Q: The target is a GFA family protein from Sphingomonas.

Target sequence: MNGACHCGRVTVRVPGAPAYLNQCNCSVCSKLGALWGYYSRTEVTVDGAPADYVRADIDHPELEFHFCATCGSTTHYSMLDRASDRVAVNMRLIDPDELAGVEVRYGDRRNNPSGARTYYREPTIFGATGAVA

Starting minibinder: NEYFEEQEDRIYEEAMRRMRPVAERLRAHRRSGSRARRELEAEARQIQREYRQRIRELEREEAAAQ

Structure prediction before any mutation:
Amino acid sequence: MNGACHCGRVTVRVPGAPAYLNQCNCSVCSKLGALWGYYSRTEVTVDGAPADYVRADIDHPELEFHFCATCGSTTHYSMLDRASDRVAVNMRLIDPDELAGVEVRYGDRRNNPSGARTYYREPTIFGATGAVA
Amino acid sequence: NEYFEEQEDRIYEEAMRRMRPVAERLRAHRRSGSRARRELEAEARQIQREYRQRIRELEREEAAAQ
């Protein structure tokens, strides 16, 4: 399963569709408009040289966001803690037809920074019942 | 109330159980706009409508129990 930024300079490859898509509402994610699929570090191949963003408005940022420096497309984020085996890929880089039928979840990091709750709980599958929050 | 939270979880999980075969068929008919795709989309939307109805019924039960 392959995706690319809008200009094609950064590409991503993953083994298949994620278990679910996360539409997170935190202040960064809502501004990005990203749709996250989660993988281990070894499952994700990124080609090209994306630029990076780490939050400077908090004391202990956990995430490094990546984007194409040419077209601005958000490609993925990784954990700053290298021992952590989690990568989130922006699945909007993937042909939407390849994501048909994947469950969509709505993580509520705006009100629940731990990520344990959702701001919207409705049975949603991409390409059939998906709604932009 | 733990009882109503448990019932809400059961309603959600039942809706997702019904949704899974629709999701599988959607992956087999991935081309958007086809008749088969549109019929599966309508099935998925119906499951959502029934879910919403069940949740509204549960909320009325909770209100009546207070």
């Amino acid at each position: 399963m392959n995706g690319a930024c809008h200009c094609g300079r950064v590409t991503v490859r993953v083994p298949g569709a994620p278990a679910y898509l996360n539409q997170c509402n935190c202040s960064v994610c809502s501004k990005l408009g990203a749709l996250w699929g989660y993988y281990s570090r070894t499952e994700v191949t990124v080609d090209g040289a994306p630029a990076d963003y780490v939050r400077a408005d908090i004391d202990h940022p956990e995430l490094e966001f990546h984007f194409c420096a040419t077209c601005g497309s958000t490609t993925h984020y990784s954990m700053l803690d290298r021992a952590s085996d989690r990568v989130a890929v922006n699945m909007r880089l993937i042909d939407p037809d390849e994501l048909a039928g994947v469950e969509v979840r709505y993580g509520d990091r705006r009100n629940n920074p731990s990520g344990a709750r959702t701001y919207y709980r409705e049975p949603t599958i991409f390409g059939a019942t998906g709604a932009v929050a | 109330n733990e009882y109503f939270e448990e019932q809400e979880d059961r309603i959600y999980e039942e809706a997702m159980r019904r949704m899974r075969p629709v999701a599988e068929r959607l992956r087999a008919h991935r081309r958007s706009g086809s008749r088969a795709r549109r019929e599966l989309e309508a099935e998925a939307r119906q499951i959502q409508r029934e879910y919403r109805q069940r949740i509204r019924e549960l909320e009325r039960e909770e209100a009546a129990a207070q």

A: All structures and binding effects here are computed from modelled interfaces rather than measured.

Q: What comes of changing the binder's D to W at position 9, Y to Q at position 12 and A to M at position 23?

A: Together they are predicted to destabilize the complex severely. Originally, D9 forms a salt bridge with target R121, Y12 hydrogen-bonds to target E103 and lies against R121 and P123, and A23 meets target G101 and I125. The variant cannot be placed reliably, and no mutation can be blamed individually. The start remains the running best.

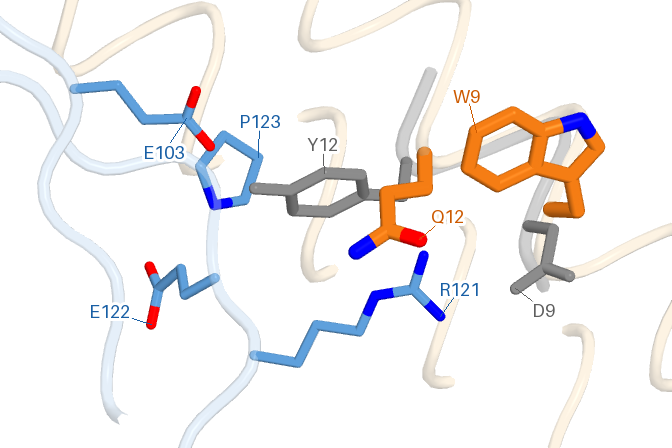
Y to Q at position 12 and D to W at position 9, overlaid on the earlier pose, with old side chains gray, new ones orange and target E103, R121, E122 and P123 blue. Throughout, dashed lines are the polar contacts of just the one model drawn; the text follows the consensus of the predictions, so the two can differ.

Q: What about G to S at position 33?

A: This is predicted to stabilize the complex and joins the running best. Neither loop residue holds a target contact, so serine may act by restricting the loop. Binder R27 gains backbone hydrogen bonds to target E98 and A100 and contact with G101, while binder R37 loses its bond to target G127.

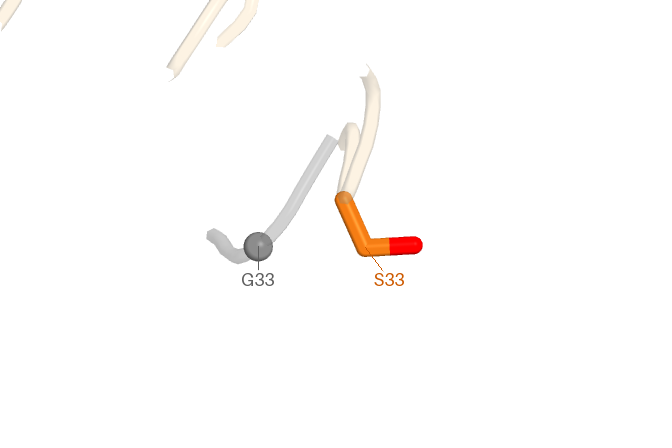
G to S at position 33, with the old binder overlaid on the new pose and no target residue nearby.

Q: And R to I at position 27?

A: Predicted stability holds level, so R27 stays. In this first-helix position, isoleucine gives up arginine's backbone hydrogen bonds and rests against target A100 and A128. Nonpolar contact may offset the loss.

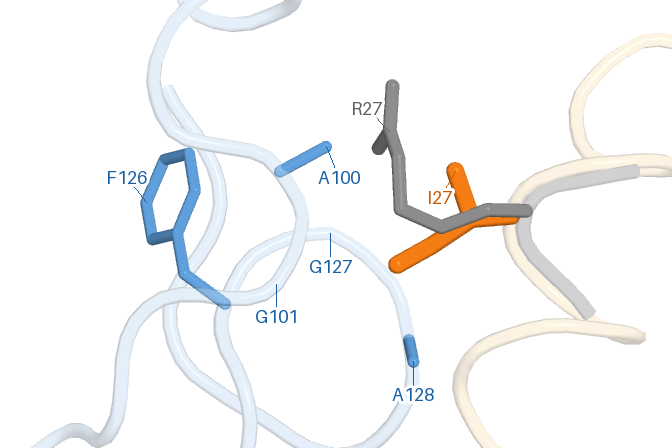
R to I at position 27, with the old binder overlaid on the new pose, near target A100, G101 and A128.

Q: What does E to R at position 2 do?

A: It leaves predicted stability about the same and is dropped. Neither side chain engages the target steadily from this end of the first helix, which probably explains why reversing the charge matters little.

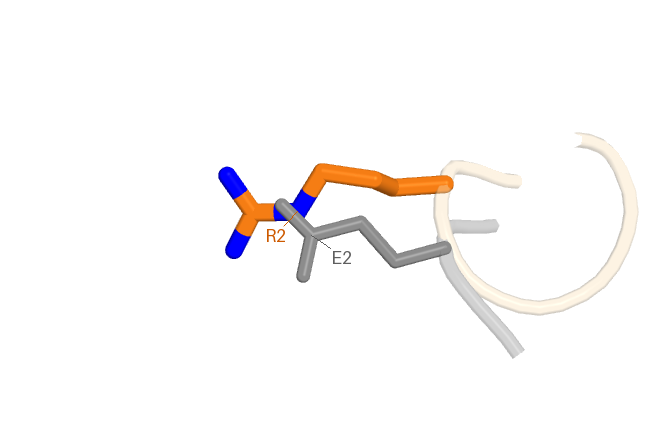
E to R at position 2, with no target residue nearby.

Q: How does M to E at position 16 fare?

A: Strong destabilization is predicted, so M16 stays. Methionine reaches from the first helix to target E103 and P123, whereas the variant has no dependable pose. Glutamate would plausibly lose nonpolar packing and be repelled by target E103.

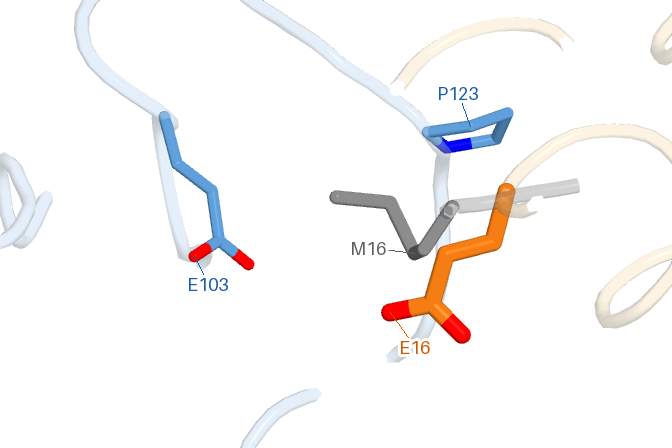
M to E at position 16, beside target E103 and P123.

Q: And R to H at position 27?

A: The complex is predicted to be about as stable as before, and the running best stands. Histidine keeps the hydrogen bond to target A100's backbone but not E98's, suggesting that the latter is dispensable.

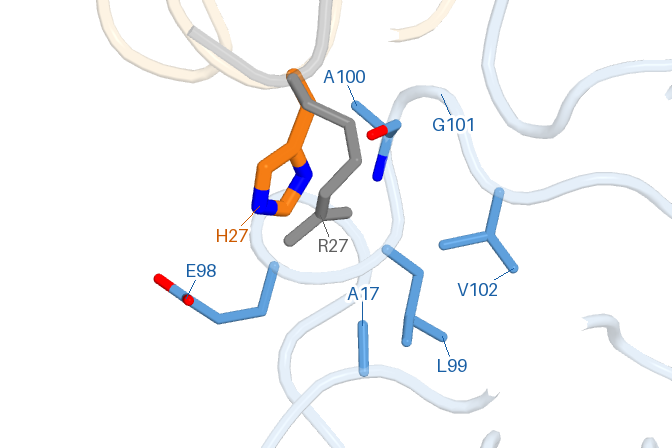
R to H at position 27, near target E98, A100 and G101.

Q: What happens with E to V at position 41?

A: No appreciable stability change is predicted, so E41 remains. Both residues lean on target A128 from the second helix, and glutamate's charge seems to contribute little.

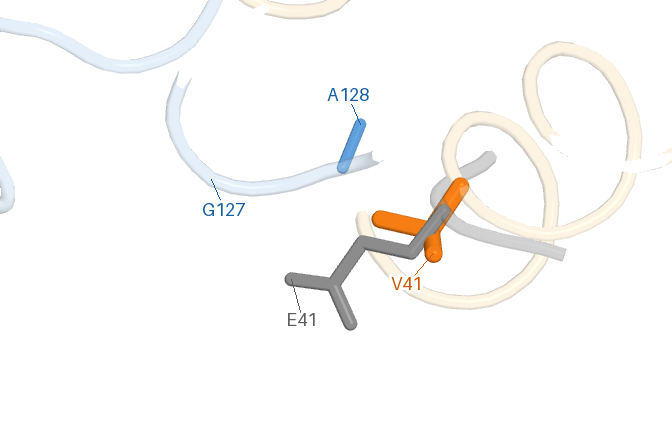
E to V at position 41, beside target G127 and A128.

Q: What about A to W at position 23?

A: It is predicted to destabilize the complex greatly and is discarded. Alanine on the first helix fits against target G101 and I125. With tryptophan no convincing arrangement emerges, probably because its large rings lack room.

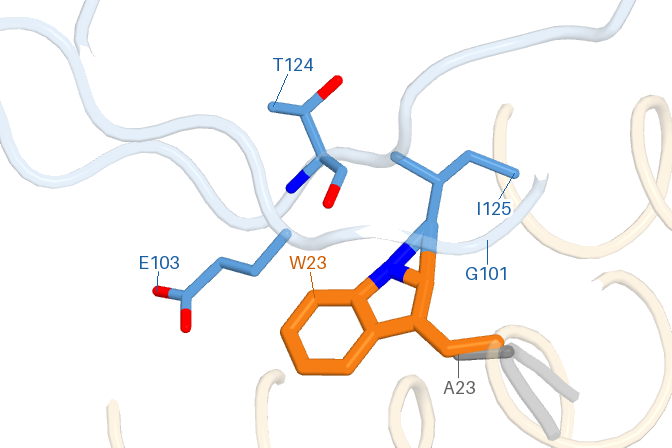
A to W at position 23, near target G101, E103, T124 and I125.

Q: And R to M at position 45?

A: The predicted effect is neutral, and R45 stays. On the second helix, arginine hydrogen-bonds to target A128's backbone, while methionine only grazes target A128 and T129. That bond apparently adds little.

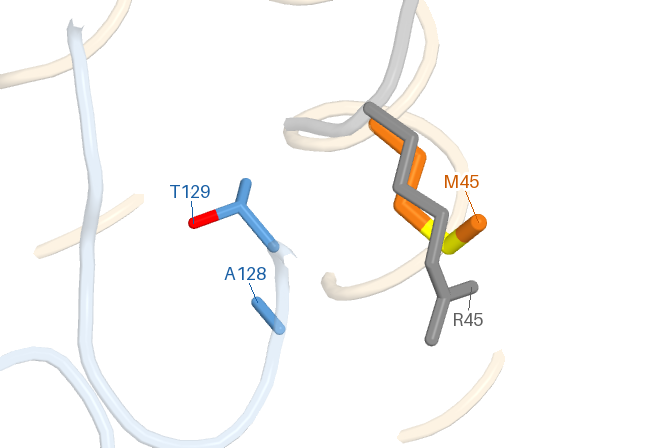
R to M at position 45, beside target A128 and T129.

Q: What follows from M to S at position 19?

A: Serine is predicted to destabilize the complex, so it is not kept. Methionine on the first helix spans target P123 and I125, but serine reaches only I125, likely leaving nonpolar surface uncovered. Binder R31 also loses its salt bridge to target D95, and binder A44 its contact with target I125.

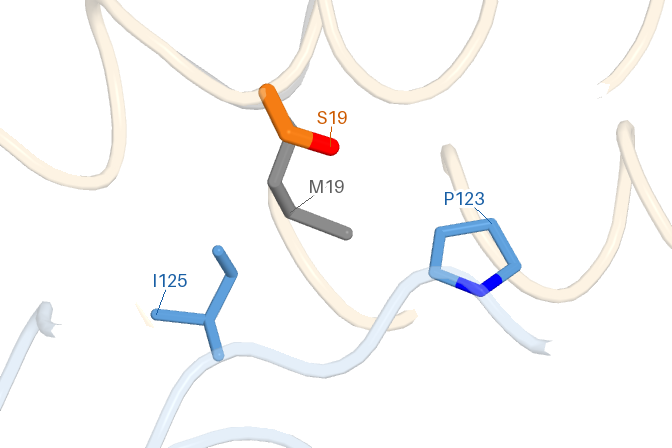
M to S at position 19, beside target P123 and I125.

Q: How about Y to T at position 12?

A: The prediction is a large destabilization, and Y12 stays. Its ring lies across target R121, E122 and P123, a stretch that threonine is probably too short to cover. The variant has no reliable placement.

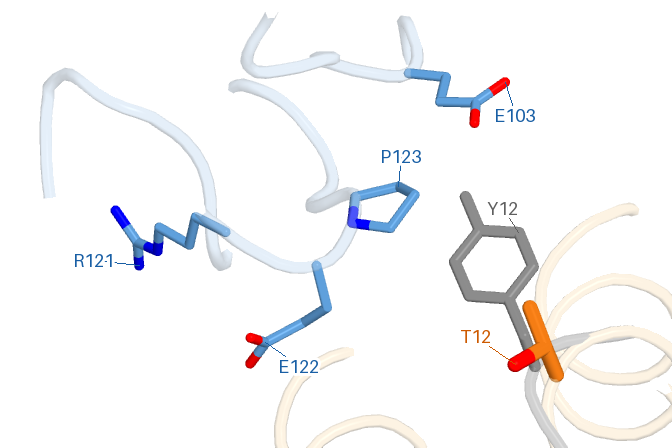
Y to T at position 12, near target E103, R121, E122 and P123.

Q: And E to D at position 41?

A: Aspartate is predicted to stabilize the complex and enters the running best. It retains contact with target A128 and adds a hydrogen bond to T129's backbone, although binder R27 and R30 lose contacts with target G101 and E98, respectively. Since valine makes no difference, the benefit may come from a shorter side chain that can still accept a hydrogen bond.

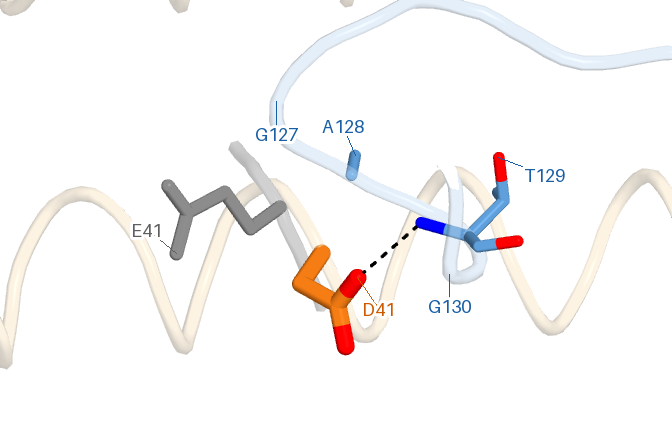
E to D at position 41, near target G127, A128, T129 and G130.

Q: What of a round combining A to V at position 15, L to P at position 26 and R to K at position 27?

A: These first-helix mutations are predicted to destabilize the complex sharply, and none is kept. V15 preserves alanine's contact with target P123. P26 merely brushes target A128, whereas leucine meets A100 and G127, and K27 loses arginine's bond to target E98's backbone. Binder R30 and R31 also lose salt bridges to that glutamate. Proline may distort the helix, but its effect is not isolated.

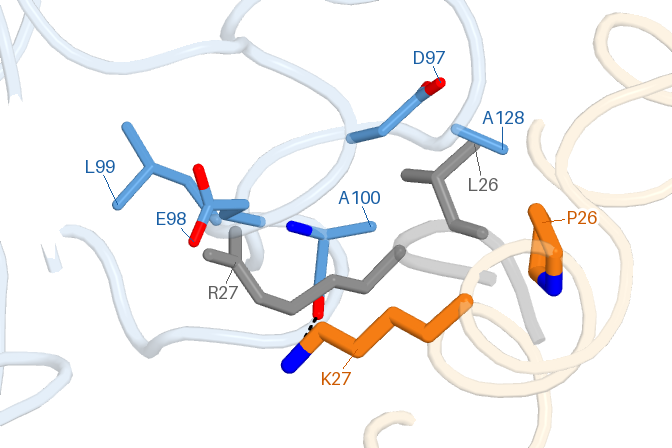
L to P at position 26 and R to K at position 27, with the old binder overlaid on the new pose, near target E98, A100 and A128.

Q: And A to Q at position 23, A to V at position 44 and Q to N at position 48?

A: Severe destabilization is predicted, leaving the running best unchanged. Both alanines touch target I125, while Q48 hydrogen-bonds to target E122 and the backbone of P123. The variant yields no trustworthy pose. Crowding at the alanines or asparagine's shorter reach could be responsible.

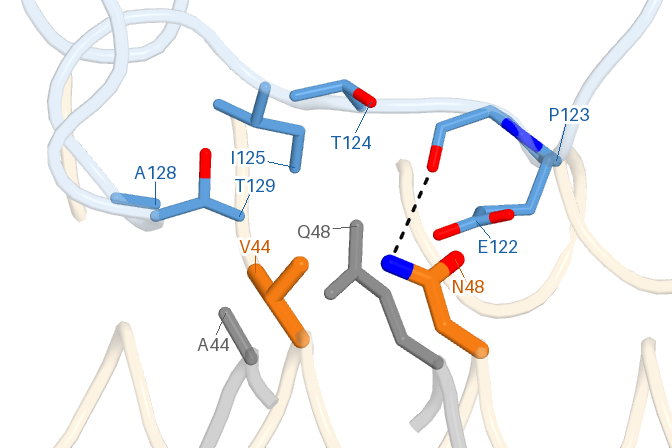
Q to N at position 48 and A to V at position 44, near target E122, P123, I125 and T129.

Q: What about S to G at position 32, R to L at position 37 and E to Q at position 39?

A: The combination is predicted to stabilize the complex, and all three carry forward. These loop and second-helix positions have no lasting target contact in either design. Binder R27 gains contact with target A100, while binder R27, R30 and R31 lose their bonds to target E98. The contacts do not explain the gain.

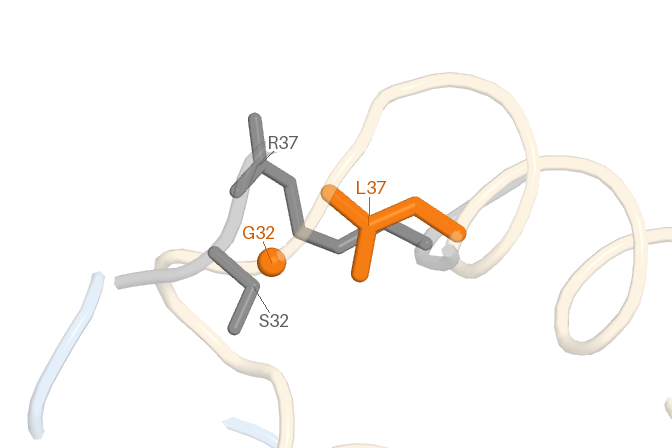
R to L at position 37 and S to G at position 32, with no target residue nearby.

Q: How does R to Y at position 52 turn out?

A: It is predicted to destabilize the complex, so R52 stays on the second helix. Tyrosine touches and hydrogen-bonds to target E122, but apparently that cannot replace arginine's salt bridge to it.

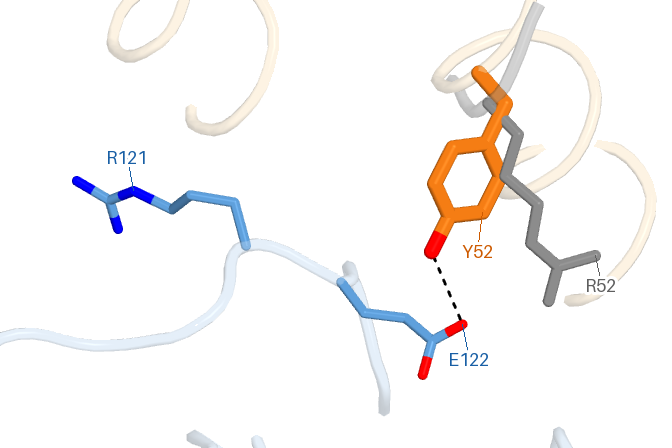
R to Y at position 52, beside target R121 and E122.

Q: And a round with R to Q at position 17, R to K at position 27 and E to R at position 59?

A: Predicted stability is essentially unchanged, and none is adopted. Helix positions 17 and 59 have no persistent target contact either way. K27 touches target G101 as well as arginine's partner A100, with no evident net benefit.

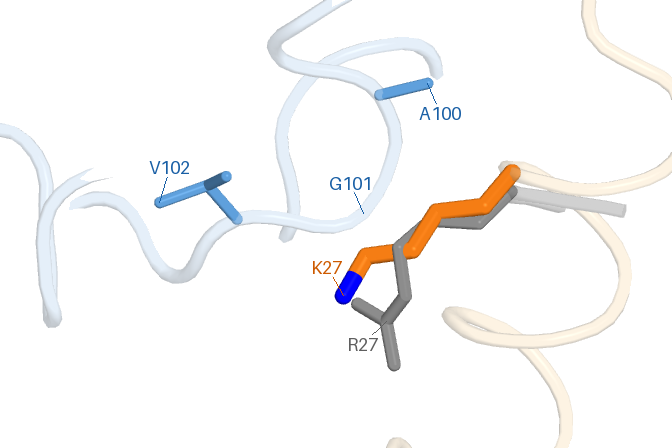
R to K at position 27, near target A100, G101 and V102.

Q: What does Y to F at position 51 do?

A: Phenylalanine is predicted to destabilize the complex, so Y51 stays. The new ring meets target E122 and P123 from the second helix but lacks the hydroxyl that bonds to target R121's backbone. Binder D9 and Y12 also lose their contacts with that arginine, suggesting that the hydroxyl helps organize the patch.

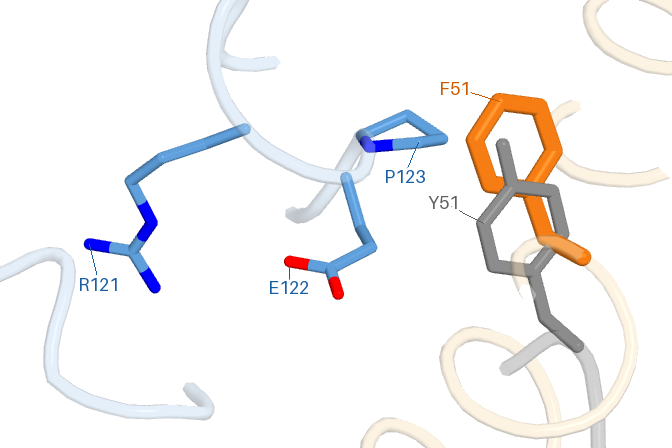
Y to F at position 51, beside target R121, E122 and P123.

Q: Which design is best overall?

A: It carries S to G at position 32, G to S at position 33, R to L at position 37, E to Q at position 39 and E to D at position 41. Together these are predicted to stabilize the complex greatly relative to the start, with a confidently modelled interface.

Final sequence: NEYFEEQEDRIYEEAMRRMRPVAERLRAHRRGSSRALRQLDAEARQIQREYRQRIRELEREEAAAQ

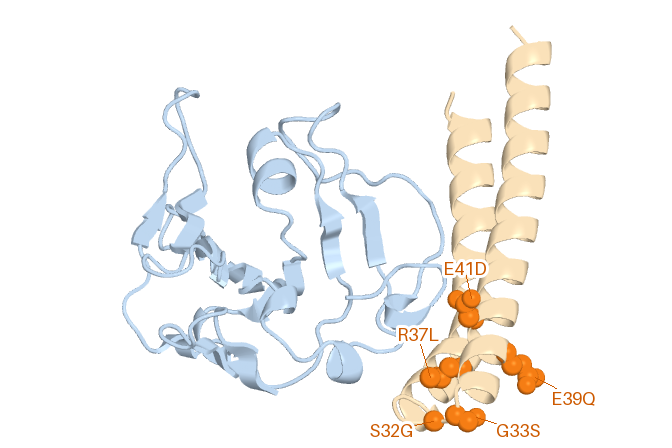
The final complex, with the target pale blue, the binder pale orange and side chains that differ from the start as orange spheres.

Q: What does this target want from a binder?

A: The predictions favor covering target P123 and I125 and their neighbors with an aromatic ring at binder position 12, long nonpolar side chains at 16 and 19, and a small residue at 23. Around that patch, they favor D41 for target T129's backbone, Y51 for target R121's backbone and positively charged R52 for target E122. Binder D9 and Q48 also make polar contacts, though neither is changed alone.

Binder positions 2, 27 and 45 appear tolerant. The predictions argue against shrinking 12 or 19, placing an acid at 16, adding bulk at 23, or removing the hydroxyl at 51 or the charge at 52, and less certainly against proline at 26.